Side-chain swaps in a nanobody directed at a DUF1841 family protein

An arginine on a loop of the target stood out at this site, facing several polar side chains of the starting binder, with methionine-bearing helices alongside. The target was a DUF1841 family protein from Myxococcota, possibly a single domain of it, and the binder was a 120-residue nanobody (VHH). All structures and effects described here were computed, and none was confirmed by experiment.

Target sequence: MPSHRGKQKRAQKQKRKRAAAQKARSSRVDDITRRYLEAQKKAGLGGPKEDLTSVCGYDAEVGPDGPGWLALDEEEQMARVAKYHERIQKPGEEPPNVQRHVGMHVLVEQQIARNQPPEAAQALARLRRDGMSRHDAVHAIGFILTEHMKRAMESRTPVDESAYGRELSQLTLKSWLQLARSILT

Starting nanobody: QVQLQESGGGLVQPGGSLRLSCAASGLTFNINSMSWYRQAPGKERELVATTIDFFGTTQYADSVKGRFTISRDNAKNTVSLQMNSLKPEDTAVYYCNLGVLRNFSLYDYWGQGTQVTVSS

A model of the two together, with the target as the first chain:
Amino acid sequence: MPSHRGKQKRAQKQKRKRAAAQKARSSRVDDITRRYLEAQKKAGLGGPKEDLTSVCGYDAEVGPDGPGWLALDEEEQMARVAKYHERIQKPGEEPPNVQRHVGMHVLVEQQIARNQPPEAAQALARLRRDGMSRHDAVHAIGFILTEHMKRAMESRTPVDESAYGRELSQLTLKSWLQLARSILT
Amino acid sequence: QVQLQESGGGLVQPGGSLRLSCAASGLTFNINSMSWYRQAPGKERELVATTIDFFGTTQYADSVKGRFTISRDNAKNTVSLQMNSLKPEDTAVYYCNLGVLRNFSLYDYWGQGTQVTVSS
């Protein structure tokens, strides 16, 4: 059996390996974050984009009037979000499930408009401060929402609202880009 | 008020096929699942197949994989179960279930059931 001194050396070697791996992951996330922010800055150099709210009834980069949004029935909310996505859709870039994508926007916008849970609007504000476009922030919040709803539906249990709110409270541009990269790889 | 109406049950020989259908009425926009359960005499009700509209996922009990296919027509709020290669063990009352997720709560609605009998 290894001596006490030998066990200490192996434990310290393992600790150093784990620290190096974490530093490498952190450096990759910082690089991806920098590239994202550069892309957002370049997009902004073209000036303000046209507000599509008057044409489509919704623009994800602007956001709806909260009370006005909640006054619509859900079919109308779905129709406006669908029209928006059809208008901005580039040929050949259709999402694999348009109805699910549109529904995610509707649900996230409802949470923000109601301020319930309050973490949804707080996450939006934080992601915007981090430099994320509003549309991308809605997607980031929506991914977390849909994962919680998926678990609840598959387990036939209610959504754990506290767990959802806690995950939203931890959401940042960096954490989102790290998560999105792991999903795509 | 949500109502579910099943149809398509009956008597069939082993190796035969049946198609069950369930229509939902009174349903507004909701995140929901539509599922088939079955209950044989003396046994507990068991999940057979489910589809979740919002996520587009399907799930099957191991005993029916490859033989049964669930499909959904969202325009008519109808779910169907195509049952092929039927076995006597598939004999049961089949129930349609609608699970609705609203305000983070899950609500269940059930049909009255339709009998499927697989016998020589």
């Amino acid at each position: 059996m290894p001596s006490h001194r030998g066990k200490q050396k192996r434990a310290q070697k393992q600790k150093r390996k784990r620290a190096a791996a974490q530093k490498a992951r952190s450096s990759r996330v910082d690089d991806i974050t920098r590239r994202y922010l550069e892309a957002q800055k370049k997009a902004g150099l073209g000036g303000p984009k046209e507000d599509l709210t008057s044409v489509c009834g919704y623009d994800a980069e602007v956001g709806p009037d909260g009370p006005g949004w909640l006054a619509l029935d859900e079919e109308e909310q779905m129709a406006r979000v669908a029209k928006y996505h059809e208008r901005i859709q580039k040929p050949g870039e259709e999402p694999p499930n348009v109805q699910r994508h549109v529904g995610m926007h509707v649900l996230v916008e409802q949470q923000i408009a109601r301020n319930q849970p309050p973490e949804a609007a707080q996450a939006l504000a934080r992601l915007r401060r981090d430099g994320m476009s509003r549309h991308d922030a809605v997607h980031a919040i929506g991914f977390i929402l849909t994962e919680h709803m998926k678990r609840a539906m598959e387990s036939r249990t209610p959504v754990d609202e506290s767990a959802y709110g806690r995950e939203l409270s931890q959401l940042t541009l960096k954490s989102w880009l790290q998560l999105a990269r792991s999903i795509l790889t | 008020q949500v109502q579910l109406q099943e149809s398509g049950g009956g008597l069939v020989q082993p190796g035969g096929s049946l198609r069950l259908s369930c229509a939902a009425s009174g349903l507004t926009f909701n995140i929901n699942s539509m599922s088939w359960y079955r209950q044989a005499p003396g046994k507990e009700r068991e999940l057979v197949a489910t589809t979740i509209d919002f996520f587009g996922t399907t799930q099957y009990a191991d005993s029916v994989k490859g033989r049964f296919t669930i499909s959904r027509d969202n325009a008519k709020n109808t779910v169907s179960l195509q049952m092929n290669s039927l076995k006597p063990e598939d004999t049961a009352v089949y129930y349609c279930n609608l699970g609705v997720l609203r305000n983070f709560s899950l609500y269940d609605y059930w049909g009255q059931g339709t009998q499927v009998t697989v016998s020589s």

Residues are numbered sequentially along each chain, without an antibody numbering scheme. Every swap was made in the binder, and each variant was compared with the parent sequence, meaning the best design up to that point.

Variant 1. Gln59→Lys + Asn97→Tyr + Phe104→Leu altered CDR2 and CDR3. Gln59 had grazed target Glu154, and binder Asn97 had hydrogen-bonded to target Arg156. Phe104 had rested against target Leu145, Val159, Glu161 and Tyr164, with a backbone hydrogen bond to Val159. The variant was predicted to bind much less strongly and was discarded. It could not be placed reliably on the target. Losing a polar partner or an aromatic ring might explain this, but the swaps were not separated.

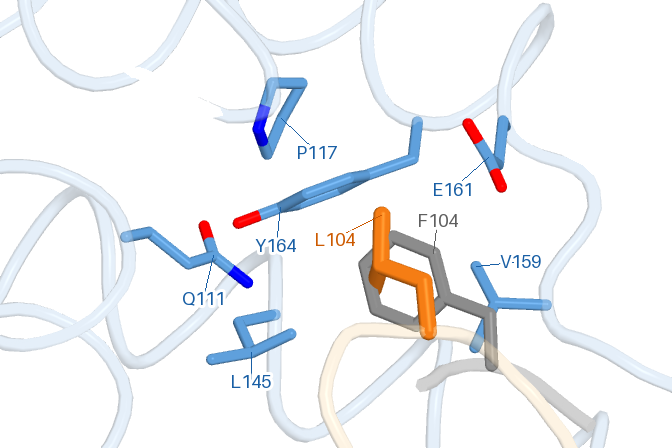
Phe104→Leu near target Leu145, Val159, Glu161 and Tyr164, with the old side chain in gray, the new one in orange and target residues in blue. Only one of the repeated predictions is pictured each time, with dashes for its possible hydrogen bonds; only those that persist from model to model count as bonds in the text.

Variant 2. Gly99→Asn + Arg102→Lys + Ser105→Arg changed CDR3 residues that had only brushed target Met153, Glu74 and Pro158, respectively. Predicted affinity climbed sharply, and this became the parent sequence. Asn99 lay lightly against Met153 and Arg156, Lys102 made no lasting contact, and Arg105 still only skimmed Pro158. The unchanged binder Leu106, however, gained packing with target Thr157 and Pro158. CDR3 may have settled better against the target loop, though no single swap could be credited.

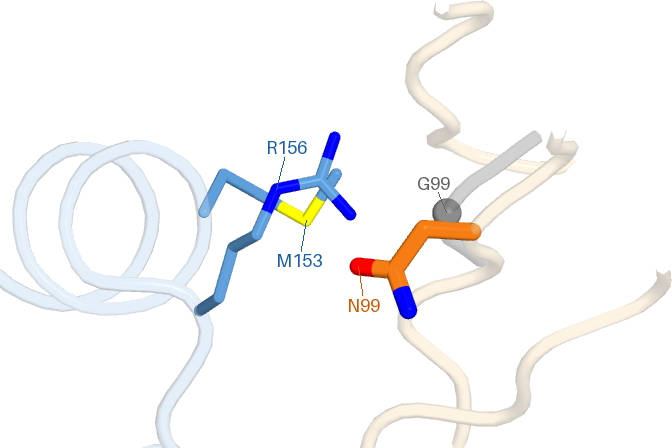
Gly99→Asn beside target Met153 and Arg156.

Variant 3. Asn32→Leu replaced a CDR1 residue that had made only glancing contact with target Met153. Incorporating it was expected to reduce affinity greatly, and it was dropped. No dependable binding arrangement emerged. So slight a contact did not explain the loss; the asparagine may have helped to shape CDR1.

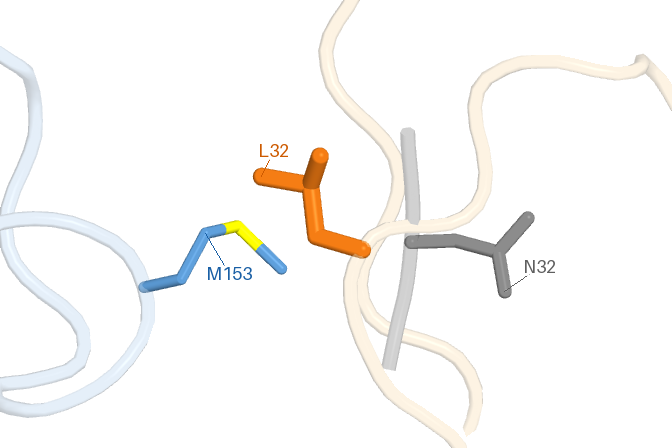
Asn32→Leu near target Met153, with the variant laid onto the earlier design's pose.

Variant 4. Phe54→Trp + Leu101→Gln + Leu106→His altered one CDR2 and two CDR3 positions. Phe54 had contacted target Arg100 and Met149; Leu101, target Met149, Met153 and Val159; and Leu106, target Arg156, Thr157 and Pro158. The modelled association deteriorated markedly, and the parent sequence was retained. Trp54 made a backbone hydrogen bond with Arg100 and reached target Gly103, Met104 and Thr146, while His106 bonded to the Thr157 backbone. However, Gln101 lost Val159, and the hydrogen bonds from binder Asn97 to Arg156 and from binder Phe104 to Val159 disappeared. Polar replacements for the leucines may have unseated CDR3.

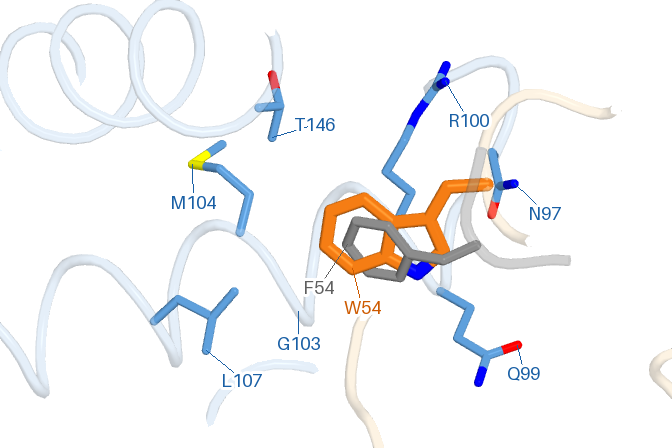
Phe54→Trp near target Arg100, Gly103, Met104 and Thr146.

Variant 5. Phe104→Val exchanged the CDR3 ring that lay among target Leu145, Val159, Glu161 and Tyr164 and whose backbone bonded to Val159. The variant was predicted to bind far less strongly and was not kept. Its position on the target was left uncertain. Valine is hydrophobic but short, so this single swap suggested that the pocket needed the reach and flat face of the ring.

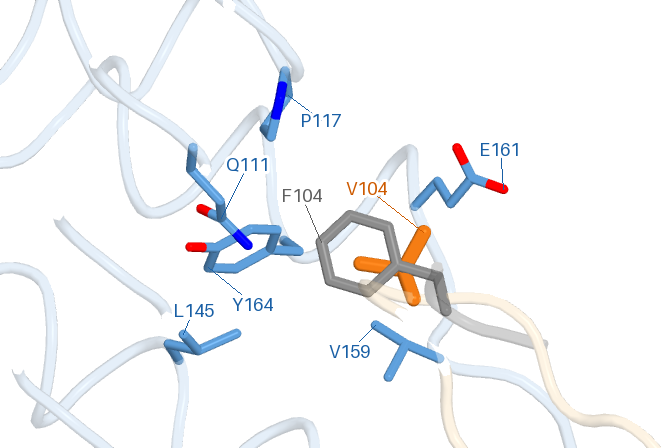
Phe104→Val near target Leu145, Val159, Glu161 and Tyr164.

Variant 6. Asp53→Ser + Phe55→Pro changed CDR2, where Asp53 had skimmed target Asn97 and Phe55 had covered target Thr146, Met149, Lys150 and Met153. Computed affinity fell steeply, and neither swap was retained. No trustworthy complex was obtained. Proline removes the aromatic surface and constrains the backbone, either of which could have hurt, although the serine may also have contributed.

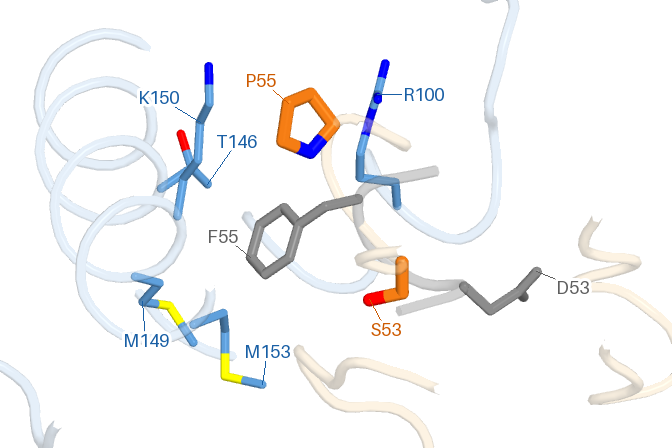
Phe55→Pro + Asp53→Ser near target Arg100, Thr146, Met149, Lys150 and Met153.

Variant 7. Phe54→Trp was made alone, at the CDR2 position that had contacted target Arg100 and Met149. The swap was expected to boost affinity and entered the parent sequence. Trp54 formed backbone hydrogen bonds with target Asn97 and Arg100 and packed against Arg100, Gly103 and Met149. Binder Phe29 gained target Val106, while binder Phe55 traded Met149 for Arg100. The larger ring probably suited the room left by Gly103, which has no side chain. This also pointed to the leucine swaps as the likely trouble in variant 4.

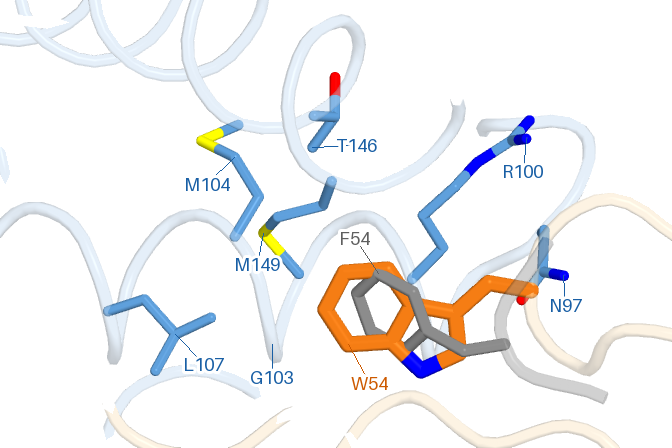
Phe54→Trp beside target Asn97, Arg100, Gly103 and Met149.

Variant 8. Ser35→Ala + Phe104→Asp altered CDR1 and CDR3. Ser35 had brushed target Arg156, and Phe104 had occupied its pocket, which now included target Pro117. The predicted association deteriorated greatly, and the variant was set aside. Ala35 had no consistent contact, and Asp104 packed only against target Val159, with its negative charge close to that of target Glu161. Binder Trp54 gained target Thr146, but an emptied pocket and charge repulsion probably outweighed this.

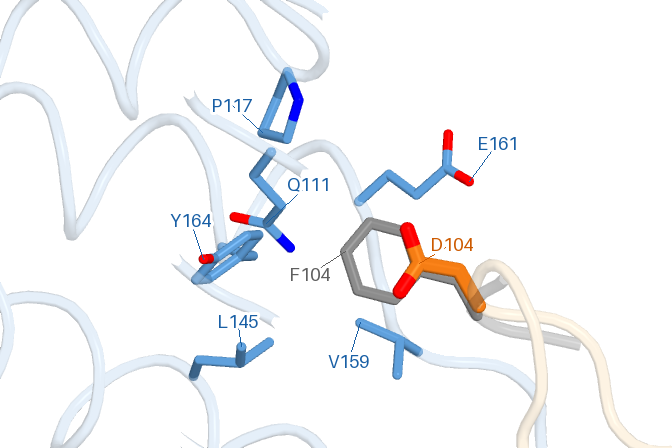
Phe104→Asp near target Pro117, Leu145, Val159, Glu161 and Tyr164.

Variant 9. Leu106→Ala shortened the CDR3 side chain that had lain along target Arg156, Thr157 and Pro158. The variant was predicted to bind much less strongly, so leucine stayed. Ala106 only just reached Thr157, and binder Phe29, in CDR1, lost target Val106 and Leu107. The leucine's nonpolar bulk appeared both to cover the target loop and to steady the nanobody's overall orientation.

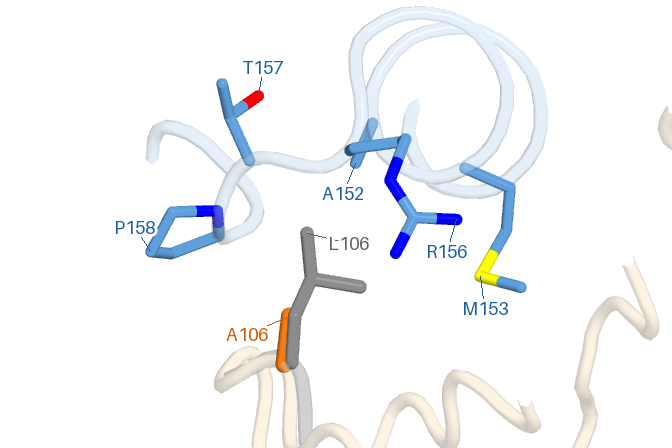
Leu106→Ala beside target Arg156, Thr157 and Pro158.

Variant 10. Phe29→Leu + Thr50→Glu altered CDR1 and CDR2. Phe29 had spanned target Glu74, Met78, Gly103, Val106 and Leu107, and Thr50 had packed against and hydrogen-bonded to target Arg156. Modelled affinity dropped sharply, and the pair was not adopted. Glu50 formed a salt bridge with Arg156, but Leu29 no longer reached Gly103 or Leu107. The smaller side chain may have cost more than the bridge supplied, or the glutamate may itself have fitted poorly.

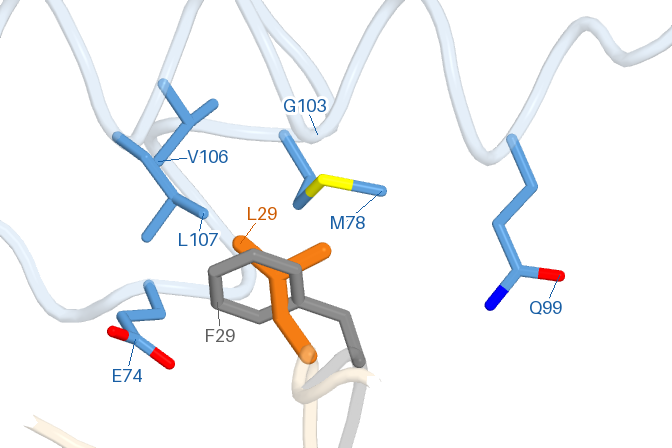
Phe29→Leu near target Glu74, Met78, Gly103, Val106 and Leu107.

Variant 11. Ile31→Val + Phe55→Trp changed a CDR1 residue that had touched target Met149 and Met153, and a CDR2 residue that had touched target Arg100, Thr146 and Lys150. Incorporating the pair was predicted to boost affinity, and both were carried forward. Val31 kept both methionines, Trp55 added Met149 to the earlier contacts, and binder Asn99 now packed against target Arg156. Broader coverage by the tryptophan was a plausible cause, but neither swap was tested alone.

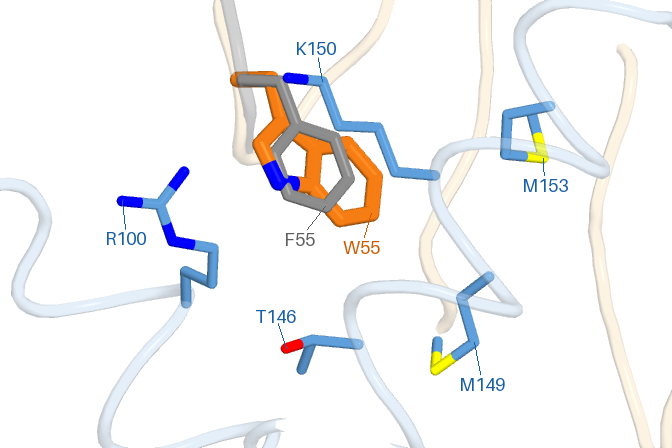
Phe55→Trp beside target Arg100, Thr146, Met149 and Lys150.

Variant 12. Ser33→Trp + Asn99→Tyr introduced aromatic rings into CDR1 and CDR3. Ser33 had grazed target Met153 and Arg156, and Asn99 had rested on Arg156. The computed association worsened severely, and the parent sequence stood. The nanobody found no well-defined placement. There may have been too little room beside the arginine for one or both rings.

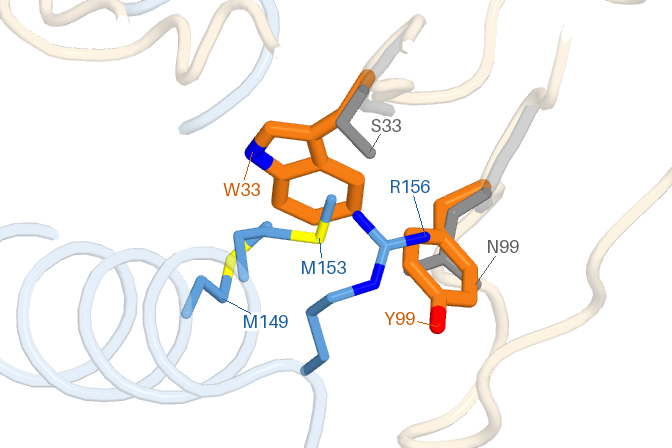
Asn99→Tyr + Ser33→Trp near target Met149, Met153 and Arg156, with the variant laid onto the earlier design's pose.

Variant 13. Thr28→Ser + Arg105→Trp + Leu106→Thr altered CDR1 and CDR3. Thr28 and Arg105 had lightly touched target Glu74 and Pro158, respectively, and Leu106 had covered target Arg156, Thr157 and Pro158. The variant was expected to bind far less strongly and was discarded. Its complex could not be modelled with confidence. Threonine's smaller, more polar side chain was a likely contributor, in keeping with variants 4 and 9, though the other swaps could not be excluded.

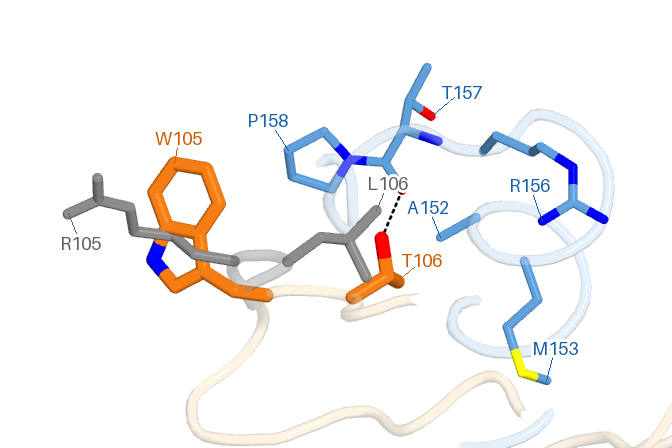
Leu106→Thr + Arg105→Trp near target Arg156, Thr157 and Pro158.

Variant 14. Ser33→Ala + Trp54→Phe + Trp55→Phe combined a CDR1 swap with the original CDR2 rings. Ser33 had brushed target Met153 and Arg156. The tryptophans had together covered target Arg100, Gly103, Leu107, Thr146, Met149 and Lys150, with backbone hydrogen bonds from Trp54 to target Asn97 and Arg100. Predicted affinity fell a long way, and the swaps were rejected. Phe54 lost those bonds along with Gly103 and Leu107, Phe55 lost Arg100, and Ala33 grazed only Met153. Binder Asn97, Asn99 and Asp108 also lost their interactions with Arg156. The smaller rings probably contributed, as may the missing serine hydroxyl.

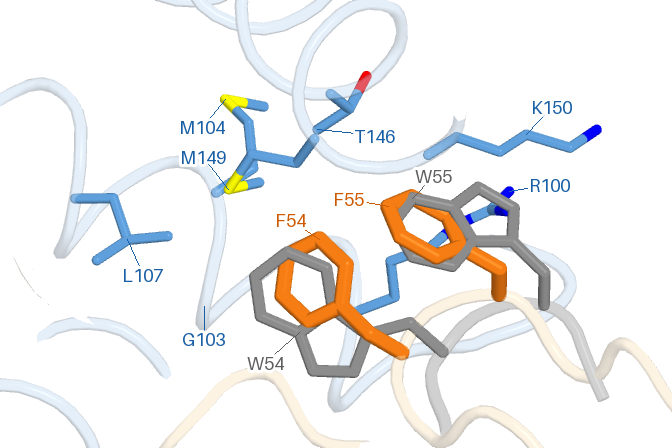
Trp54→Phe + Trp55→Phe near target Arg100, Gly103, Leu107, Thr146, Met149 and Lys150.

Variant 15. Asp53→Ser + Asn97→Asp + Phe104→Val altered CDR2 and CDR3. Asp53 had skimmed target Gln99, binder Asn97 had hydrogen-bonded to target Arg156, and Phe104 had filled the pocket by target Val159 and Tyr164. The set was expected to reduce affinity greatly and was not kept. No reliable binding geometry resulted. Phe104→Val alone had behaved similarly in variant 5, so little could be inferred about the other swaps.

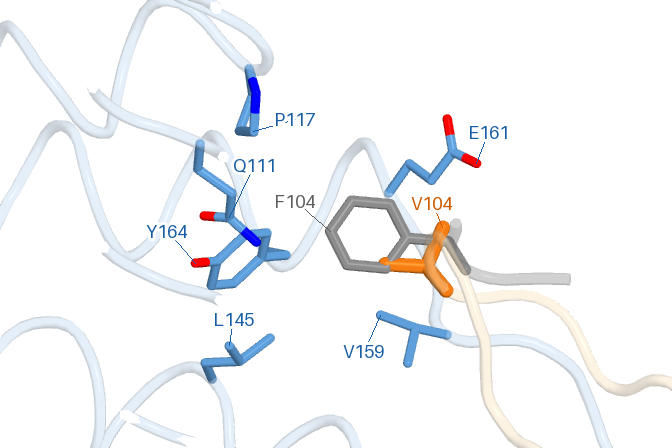
Phe104→Val near target Pro117, Leu145, Val159, Glu161 and Tyr164.

Variant 11 was the best design overall, carrying Ile31→Val + Phe54→Trp + Phe55→Trp + Gly99→Asn + Arg102→Lys + Ser105→Arg. Its interface was modelled with confidence, and it was predicted to bind far more strongly than the starting nanobody.

Final nanobody: QVQLQESGGGLVQPGGSLRLSCAASGLTFNVNSMSWYRQAPGKERELVATTIDWWGTTQYADSVKGRFTISRDNAKNTVSLQMNSLKPEDTAVYYCNLNVLKNFRLYDYWGQGTQVTVSS

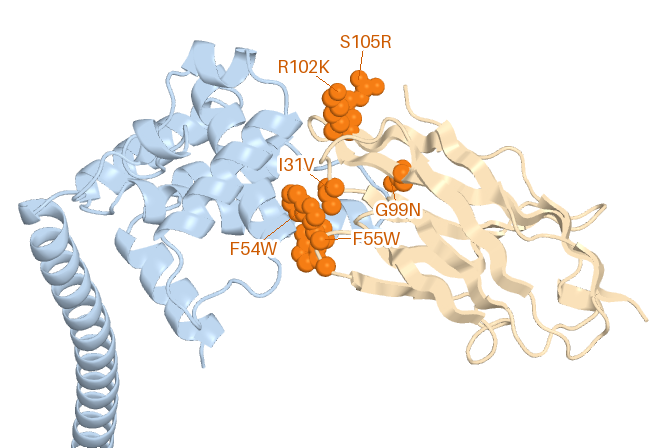
The final complex, with the target in pale blue, the binder in pale orange and side chains differing from the start as orange spheres.

For this target, the predictions favored a polar surround for Arg156, flanked by broad nonpolar packing. Binder Tyr37 and Asn97 supplied hydrogen bonds to the arginine and Asp108 a salt bridge, while Asn99 rested against it. In CDR3, Phe104 suited the pocket by target Leu145, Val159 and Tyr164, and Leu106 suited target Thr157 and Pro158. Large aromatics were favored against the helices: binder Phe29 by target Met78 and Leu107, Trp54 by target Arg100 and Gly103, and, less certainly, Trp55 by target Thr146 and Lys150. Binder Val31 and Leu101 provided aliphatic cover for target Met149 and Met153.

The predictions disfavored smaller residues at binder positions 104 and 106, and leucine at position 32. Evidence from combined swaps also argued against a negative charge near target Glu161, polar replacements for the CDR3 leucines, proline at binder position 55 and bulky rings beside Arg156. New hydrogen bonds or salt bridges did not rescue variants that also gave up nonpolar packing.